Target, a GNAT family acetyltransferase from Gammaproteobacteria: MSDQLTIKPVTANELDKLADMFNEYRQFYKQPSDVSAGREFLKQRLEQNQSKAFIAELDDQPVGFIHLYPGFSSVHLKPIWTMNDLYVRSIARRKGVGFALLDAAKQMALDTGAIVIQLSTLQRNIAAQQVYESKGYRRDKTFYHYNLPLKP

Starting design, a 75-residue minibinder: DDDELDEMIDDMTDQEIAEVLFLMDSMFPDDDDDPEASASLDFLVGGGYEDRPEELRRDPAARAAFRALLRRLLQ

Structure prediction before any mutation:
Amino acid sequence: MSDQLTIKPVTANELDKLADMFNEYRQFYKQPSDVSAGREFLKQRLEQNQSKAFIAELDDQPVGFIHLYPGFSSVHLKPIWTMNDLYVRSIARRKGVGFALLDAAKQMALDTGAIVIQLSTLQRNIAAQQVYESKGYRRDKTFYHYNLPLKP
Amino acid sequence: DDDELDEMIDDMTDQEIAEVLFLMDSMFPDDDDDPEASASLDFLVGGGYEDRPEELRRDPAARAAFRALLRRLLQ
């Protein structure tokens, strides 16, 4: 019997599973482990409709997630989405889970009438950029992005 | 060419190398379309270079495997 991959939206019932994977994701990016803080952050974003998330499950075991923030284009009068976080557990690597999560996010974005999903990756990491370009993402060459630091 | 790819590898930070391995391992299924790249990714991930990217730059076999991944990505 082959493994069964499912992708489903996160609701309150999935929050604990999401929080565990989110903590692993943050540790991959060198943040300290704090499941409780991550869970509270995710709960607030999801309950306030300030984000959307999907969980991947393999034979009913959580193996990955994708997390997106909503936005809007004033020029086009349409929603946009920012894909902010993507994570796949090592037990489910090499099974296409990451692309399946991206496909679910794409369908959700289309369903909301959004005109784009956008993401950021390091300007100098050309190889990482190619992974996203293989899925149809195109680098934005039109605008600079400026930051005003407000406080640590 | 291999000299340009080696220059890229030398310029990448440890976290950048780890991120490329993580993304490829997360996104691409096992795939017969490019068996050299698939074997190279399996070698690097199985060898733990996602967790120890600094060793990749120093190990000729690991460096060669990573060049194969970059070649696939950059075509």

The site on the target combines positive charge, from loop residues Arg93, Arg94 and Arg124, with a hydrophobic patch formed by Leu86, Phe99, Leu102 and Val131. Target Phe28 and Tyr29 add aromatic surface. The binder lays its second helix across this site, supported by neighbouring loops and helices.

All structures and outcomes here are computed, with nothing measured in a laboratory. Each mutant changes binder residues in the working design, meaning the best design so far.

Binder Glu16, in the second helix, forms a salt bridge with target Arg124 and touches Leu122 and Asn125. What does p.Glu16Thr do?

Prediction: The change is helpful and enters the working design. Threonine still rests against target Arg124 and Asn125 but gives up the salt bridge, so the contacts do not explain the gain.

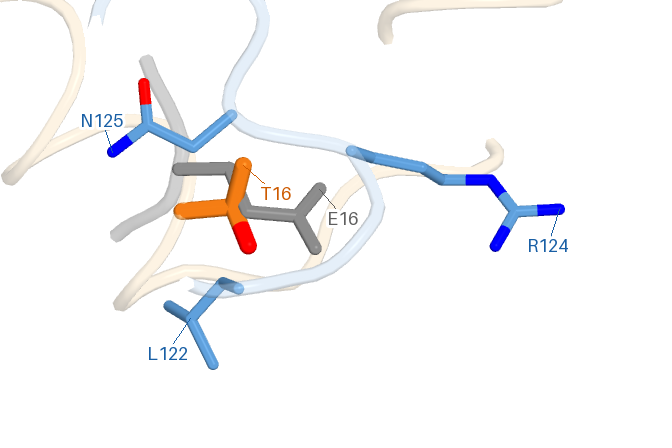
The p.Glu16Thr change beside target Leu122, Arg124 and Asn125, with the old side chain gray, the new one orange and target residues blue. Each close-up shows one of several predicted models, with close polar atoms joined by dashes; a bond that most other predictions lack is treated as absent in the text.

Binder Asp25 pairs with target Arg93 and Arg94, binder Met27 sits in the hydrophobic patch, and Asp42 in the binder's third helix also pairs with Arg94. How do p.Asp25Trp, p.Met27Ile and p.Asp42Glu fare together?

Prediction: They are very harmful, and the binder can no longer be placed reliably. Tryptophan may be too bulky beside the arginines, although any of the changes could be responsible.

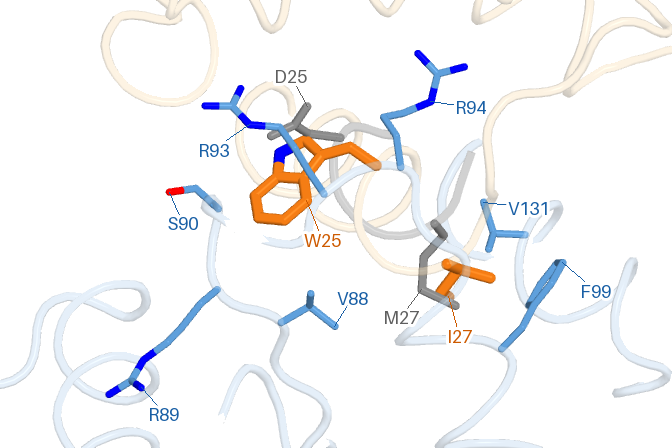
The p.Met27Ile and p.Asp25Trp changes near target Arg93, Arg94, Phe99 and Val131.

Binder Ala18, in the second helix, lies against target Phe28, while binder Asp42 bridges to target Arg94. What follows from p.Ala18Glu with p.Asp42Glu?

Prediction: This pair is very harmful, leaving the binding mode uncertain. A charge may suit the aromatic ring poorly, or the longer acid at 42 may misalign the salt bridge.

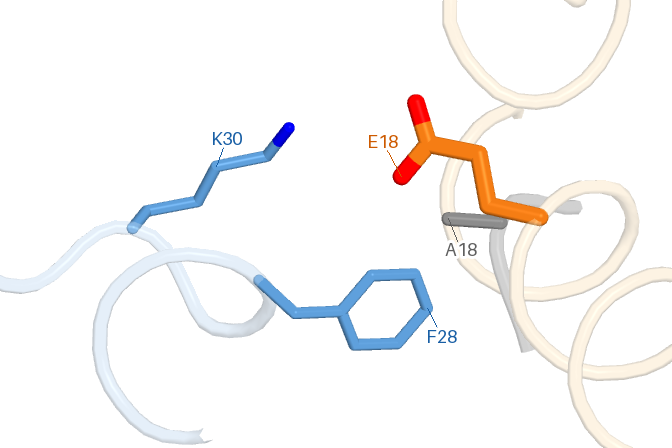
The p.Ala18Glu change beside target Phe28 and Lys30.

Binder Asp25 and Asp42 both offer negative charge to target Arg94. What if they undergo p.Asp25Gln and p.Asp42Trp?

Prediction: The effect is very harmful, and no dependable complex emerges. Both replacements are larger and neutral, so crowding and lost charge pairing are each plausible.

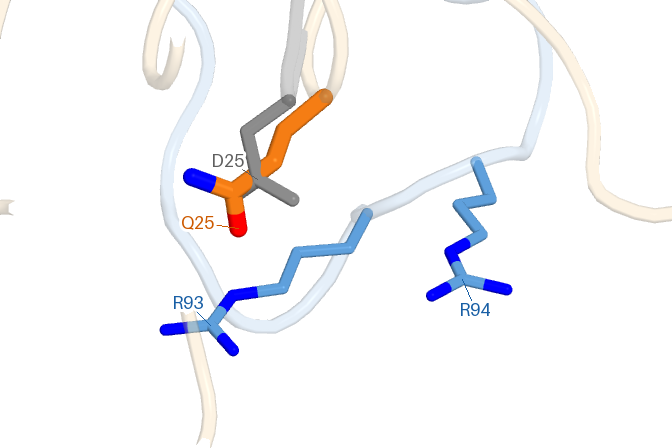
The p.Asp25Gln change beside target Arg93 and Arg94.

Binder Ser26 touches target Val88 and hydrogen-bonds to Arg93. Leu73, in the binder's fifth helix, meets target Ile126, Ala127 and Gln130. What comes of p.Ser26Thr plus p.Leu73Val?

Prediction: The mutant is harmful, and its position on the target is unclear. Both new side chains branch near the backbone, which can strain a helix, but their effects cannot be separated.

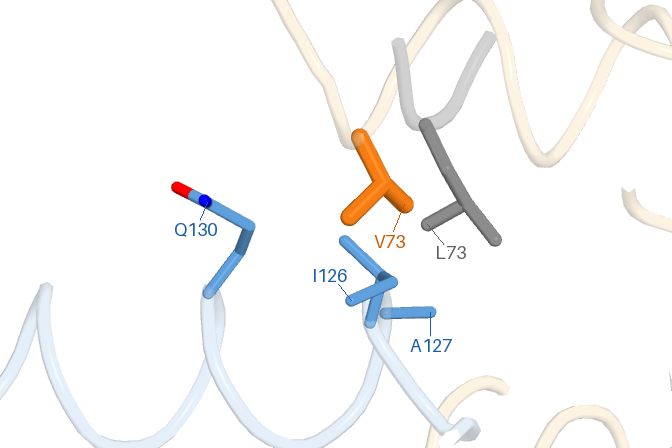
The p.Leu73Val change beside target Ile126, Ala127 and Gln130.

Near the end of the fifth helix, binder Leu74 leans on target Ile126. How does p.Leu74Ala turn out?

Prediction: It is harmful, with no trustworthy placement of the binder. Leucine's bulk probably supports either this edge of the interface or the binder's own fold.

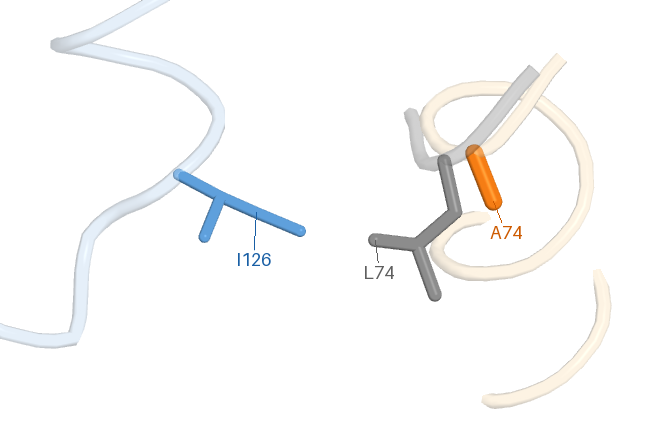
The p.Leu74Ala change, overlaid on the earlier design's pose, beside target Ile126.

Binder Asp25, late in the second helix, has salt bridges to target Arg93 and Arg94 and a backbone hydrogen bond to the latter. What happens with p.Asp25Ser?

Prediction: Serine is helpful and is carried forward. It hydrogen-bonds to target Arg93 and keeps the backbone bond, while binder Ser26 regains a backbone bond to target Gly98. A small polar group may let the helix settle more closely against the loop.

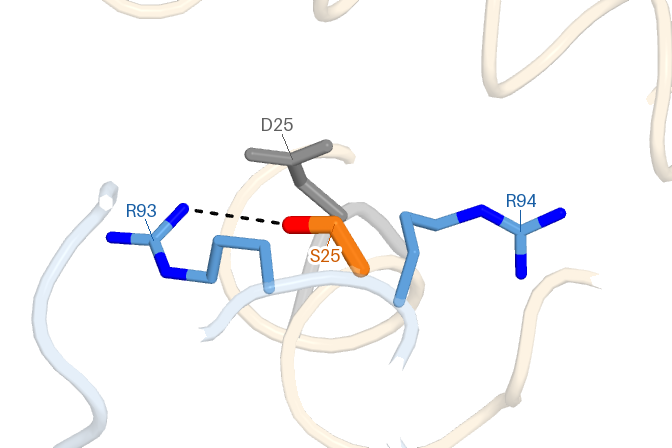
The p.Asp25Ser change beside target Arg93 and Arg94.

Binder loop residue Glu50 pairs with target Arg93 and touches target Phe28. Binder Leu70 grazes target Ile126, and binder Leu73 meets target Ala127 and Gln130. What do p.Glu50Arg, p.Leu70Arg and p.Leu73Tyr do?

Prediction: Together they are very harmful, and the modelled complex is too uncertain to read. Arginine at 50 may repel target Arg93, though the fifth-helix changes could also contribute.

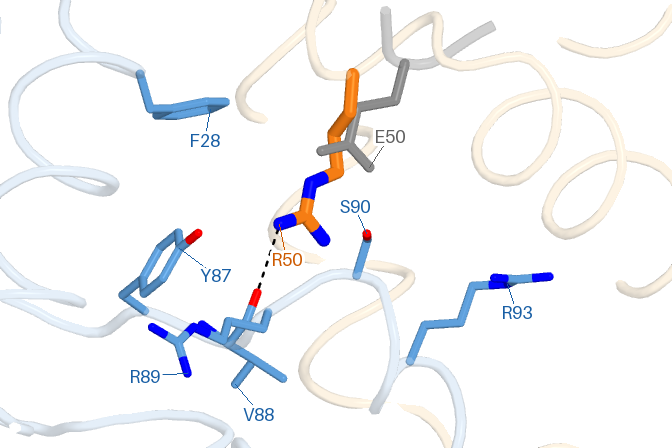
The p.Glu50Arg change near target Phe28, Tyr87 and Arg93.

Binder Thr16 now only brushes target Arg124. In the binder's loops, Phe28 lies on target Phe99 and Val131, and Asp59 has no lasting target contact. What results from p.Thr16Glu, p.Phe28Tyr and p.Asp59Ser?

Prediction: The combination is helpful, and all three join the working design. Glu16 restores the salt bridge to target Arg124, Tyr28 keeps the ring's contacts, and Ser59 stays off the target. Since removing Glu16 helped earlier, its return cannot simply be given the credit.

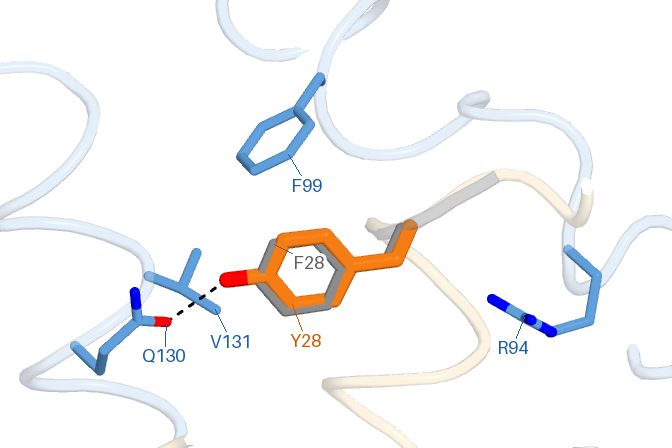
The p.Phe28Tyr change near target Arg94, Phe99, Gln130 and Val131.

Binder Ser25 nestles against target Arg93 and Arg94, hydrogen-bonding to both. What is the effect of p.Ser25Glu?

Prediction: It is very harmful. Glutamate forms a salt bridge with target Arg93, but binder Glu50 loses contact with target Phe28. The longer acid may crowd this spot or compete with Glu50 for the same arginine. A new salt bridge need not improve an interface.

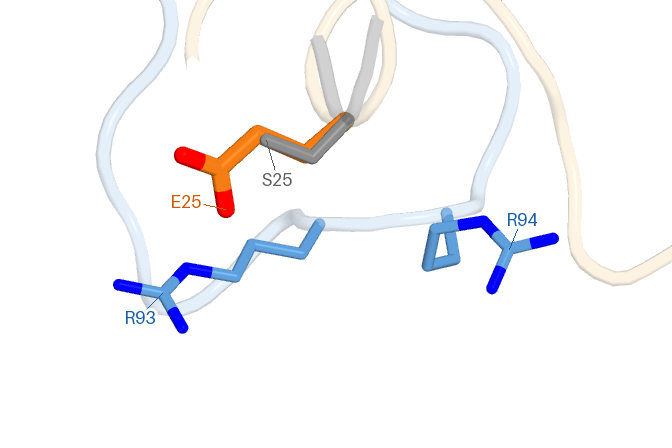
The p.Ser25Glu change beside target Arg93 and Arg94.

Binder Glu19, in the second helix, touches target Phe28 and Tyr29 and hydrogen-bonds to Asn125. Binder Glu50 meets target Phe28 and Arg93. How about p.Glu19Gln with p.Glu50Gly?

Prediction: This is harmful. Gln19 keeps the hydrogen bond but leaves target Tyr29, Gly50 makes no steady contact, and binder Ser25 loses its bond to target Arg93. Reduced support for that arginine is a plausible cause.

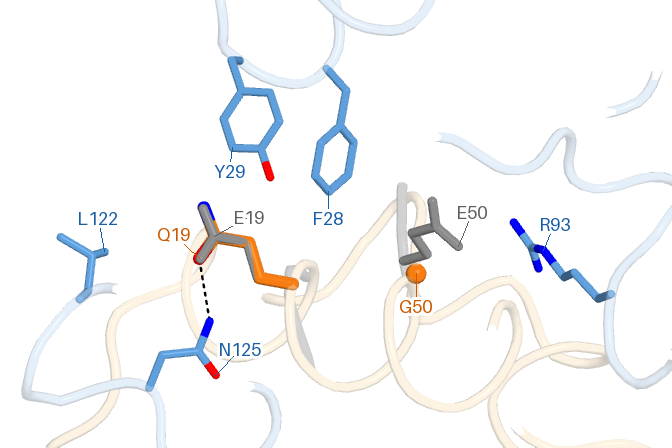
The p.Glu19Gln and p.Glu50Gly changes near target Phe28, Tyr29, Arg93 and Asn125.

Binder Glu16 pairs with target Arg124, and binder Leu73 covers target Ile126, Ala127 and Gln130. Where do p.Glu16Arg and p.Leu73Val lead?

Prediction: The result is harmful. Arg16 loses the salt bridge and only skims target Leu122 and Asn125, while Val73 no longer reaches target Gln130. Repulsion by target Arg124 may be part of the reason.

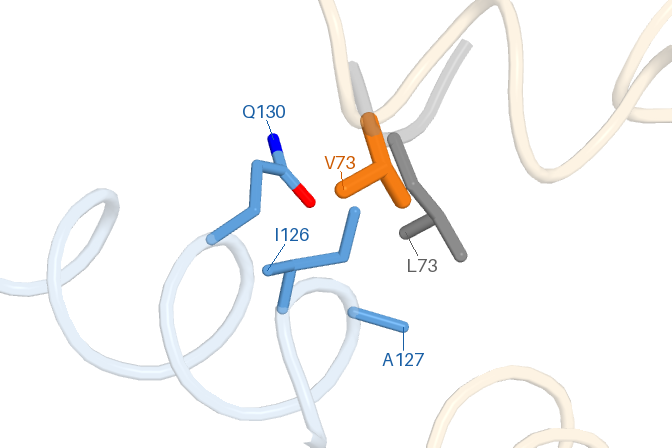
The p.Leu73Val change with target Ile126, Ala127 and Gln130.

With binder Glu16 on target Arg124, and binder Glu19 on target Phe28, Tyr29 and Asn125, what do p.Glu16Asp and p.Glu19Tyr bring?

Prediction: They are harmless but bring no clear gain, so neither is kept. Asp16 preserves the salt bridge, and Tyr19 moves to target Ala128 and hydrogen-bonds to Tyr132. Lost contacts with target Phe28 may offset these new ones.

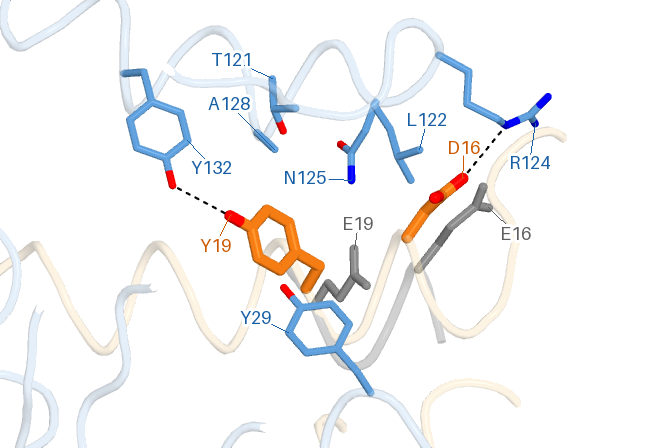
The p.Glu19Tyr and p.Glu16Asp changes near target Tyr29, Arg124, Asn125, Ala128 and Tyr132.

Binder Ser25 bonds to target Arg93 and Arg94, and binder Met27 occupies the hydrophobic patch. How does the design respond to p.Ser25Val and p.Met27Glu?

Prediction: The pair is very harmful, yielding no credible arrangement of the two proteins. Burying a charge among hydrophobic residues is probably costly, and valine lacks serine's hydrogen-bonding hydroxyl.

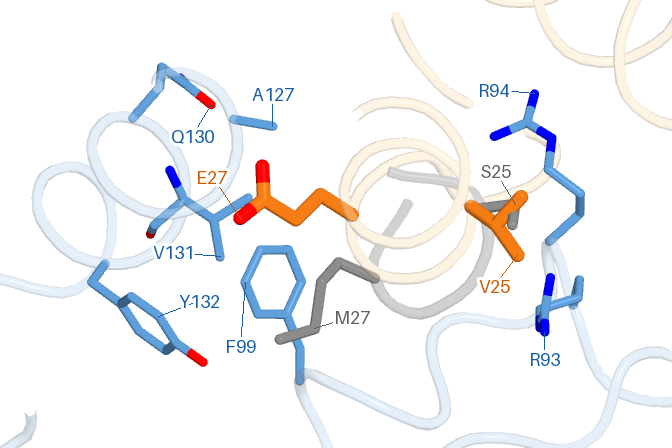
The p.Met27Glu and p.Ser25Val changes, overlaid on the earlier design's pose, near target Arg93, Arg94, Phe99 and Val131.

Binder Ala18 touches target Phe28, while binder Met27 reaches target Leu86, Gly98, Phe99, Leu102 and Val131. What about p.Ala18Val with p.Met27Val?

Prediction: These changes are harmless, and the working design stays as it is. Val18 still meets target Phe28, whereas Val27 falls short of target Leu86 and Leu102. Both positions seem to allow some variety among nonpolar side chains.

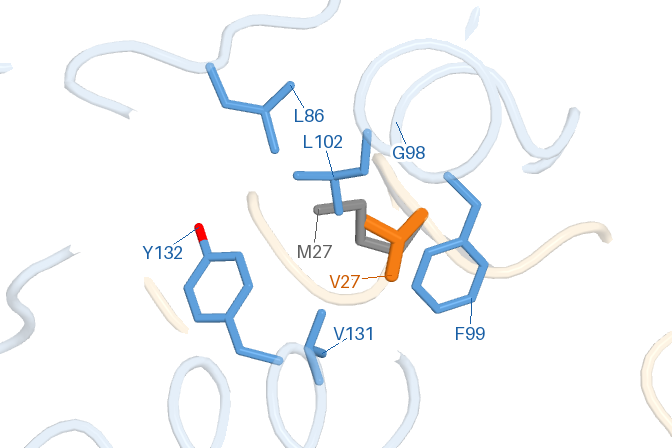
The p.Met27Val change among target Leu86, Phe99, Leu102 and Val131.

Binder Met27 spans that same patch, while Phe43 in the binder's third helix has no steady target contact. What do p.Met27Phe and p.Phe43Glu do together?

Prediction: The mutant is harmless, roughly matching the working design, and is not adopted. Phe27 reaches the same target residues as methionine, and Glu43 remains outside the interface. The patch appears to have room for a ring.

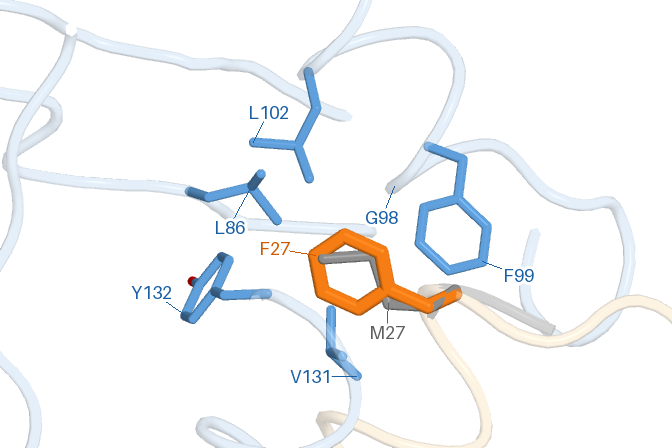
The p.Met27Phe change among target Leu86, Phe99, Leu102 and Val131.

Binder Met27 is still in the patch, and binder Leu73 still rests on target Ile126, Ala127 and Gln130. What if p.Met27Phe comes with p.Leu73Val?

Prediction: This pairing is helpful, and both changes are kept. Phe27 maintains the patch contacts, Val73 touches only target Ile126, and binder Met24 and Tyr28 gain contacts with target Ala127 and Gln130, respectively. A larger side chain and a smaller one may let the surfaces fit better. Neither was tried alone, and both appeared earlier in mutants that brought no gain.

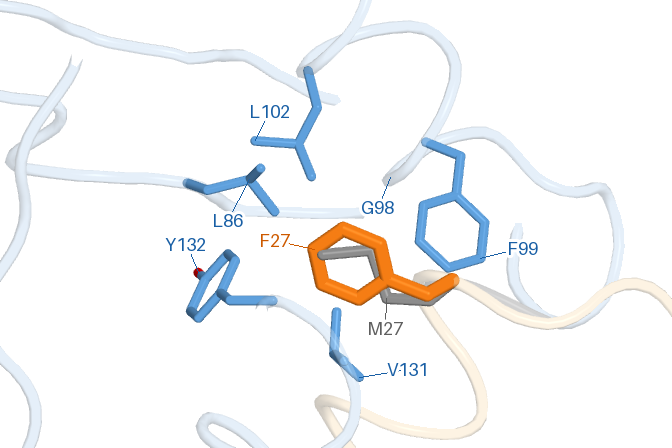
The p.Met27Phe change with target Leu86, Gly98, Phe99, Leu102 and Val131.

Binder Leu21, in the second helix, makes no lasting target contact. Binder loop residue Asp30 lies against target Arg94 and bonds to its backbone. What comes of p.Leu21Ile and p.Asp30Ser?

Prediction: They are helpful and enter the working design. Ile21 stays off the target, Ser30 retains the backbone bond, and binder Val45 now touches target Arg94. A small rearrangement around that arginine is possible, but the contacts do not show which change matters.

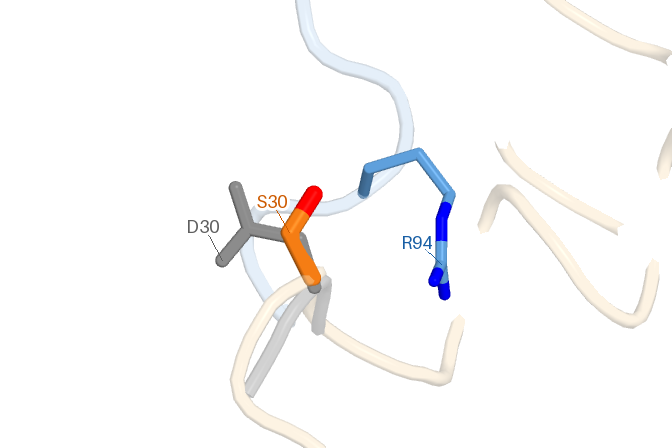
The p.Asp30Ser change beside target Arg94.

The best design overall is predicted to be far better than the start, with a confidently modelled interface. It carries p.Leu21Ile, p.Asp25Ser, p.Met27Phe, p.Phe28Tyr, p.Asp30Ser, p.Asp59Ser and p.Leu73Val, with position 16 back at glutamate.

Final design: DDDELDEMIDDMTDQEIAEVIFLMSSFYPSDDDDPEASASLDFLVGGGYEDRPEELRRSPAARAAFRALLRRVLQ

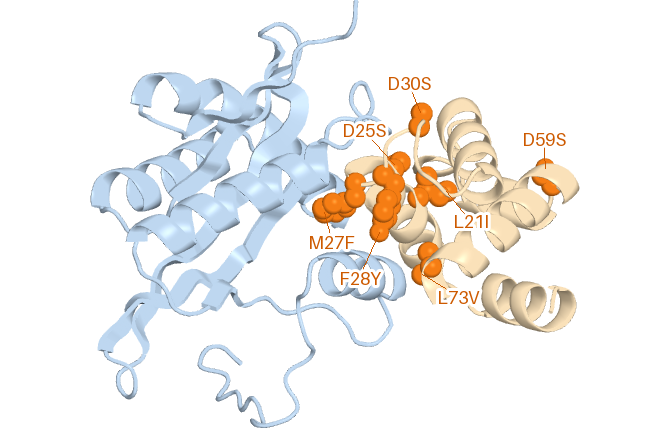
The whole final complex, with the target pale blue, the binder pale orange and side chains that differ from the start as orange spheres.

The predictions favor a binder whose second helix and following loop carry the interface. Binder position 27 suits a hydrophobic side chain for the patch around target Phe99 and Val131, with an aromatic ring beside it at 28. Position 25 does best with a small, polar serine, and position 18 accepts alanine or valine against target Phe28. At the edge, binder Leu74 is worth keeping.

Around the target's arginines, the favored design places binder Asp11 and Glu16 at Arg124, binder Glu50 at Arg93, and binder Asp42 at Arg94, which also takes hydrogen bonds from the binder's backbone. The clearest things to avoid are glutamate at binder position 25 and alanine at 74. Mutants with several changes also caution, less firmly, against bulk at 25, charge at 18 or 27, larger residues at 42, and arginine at 16 or 50.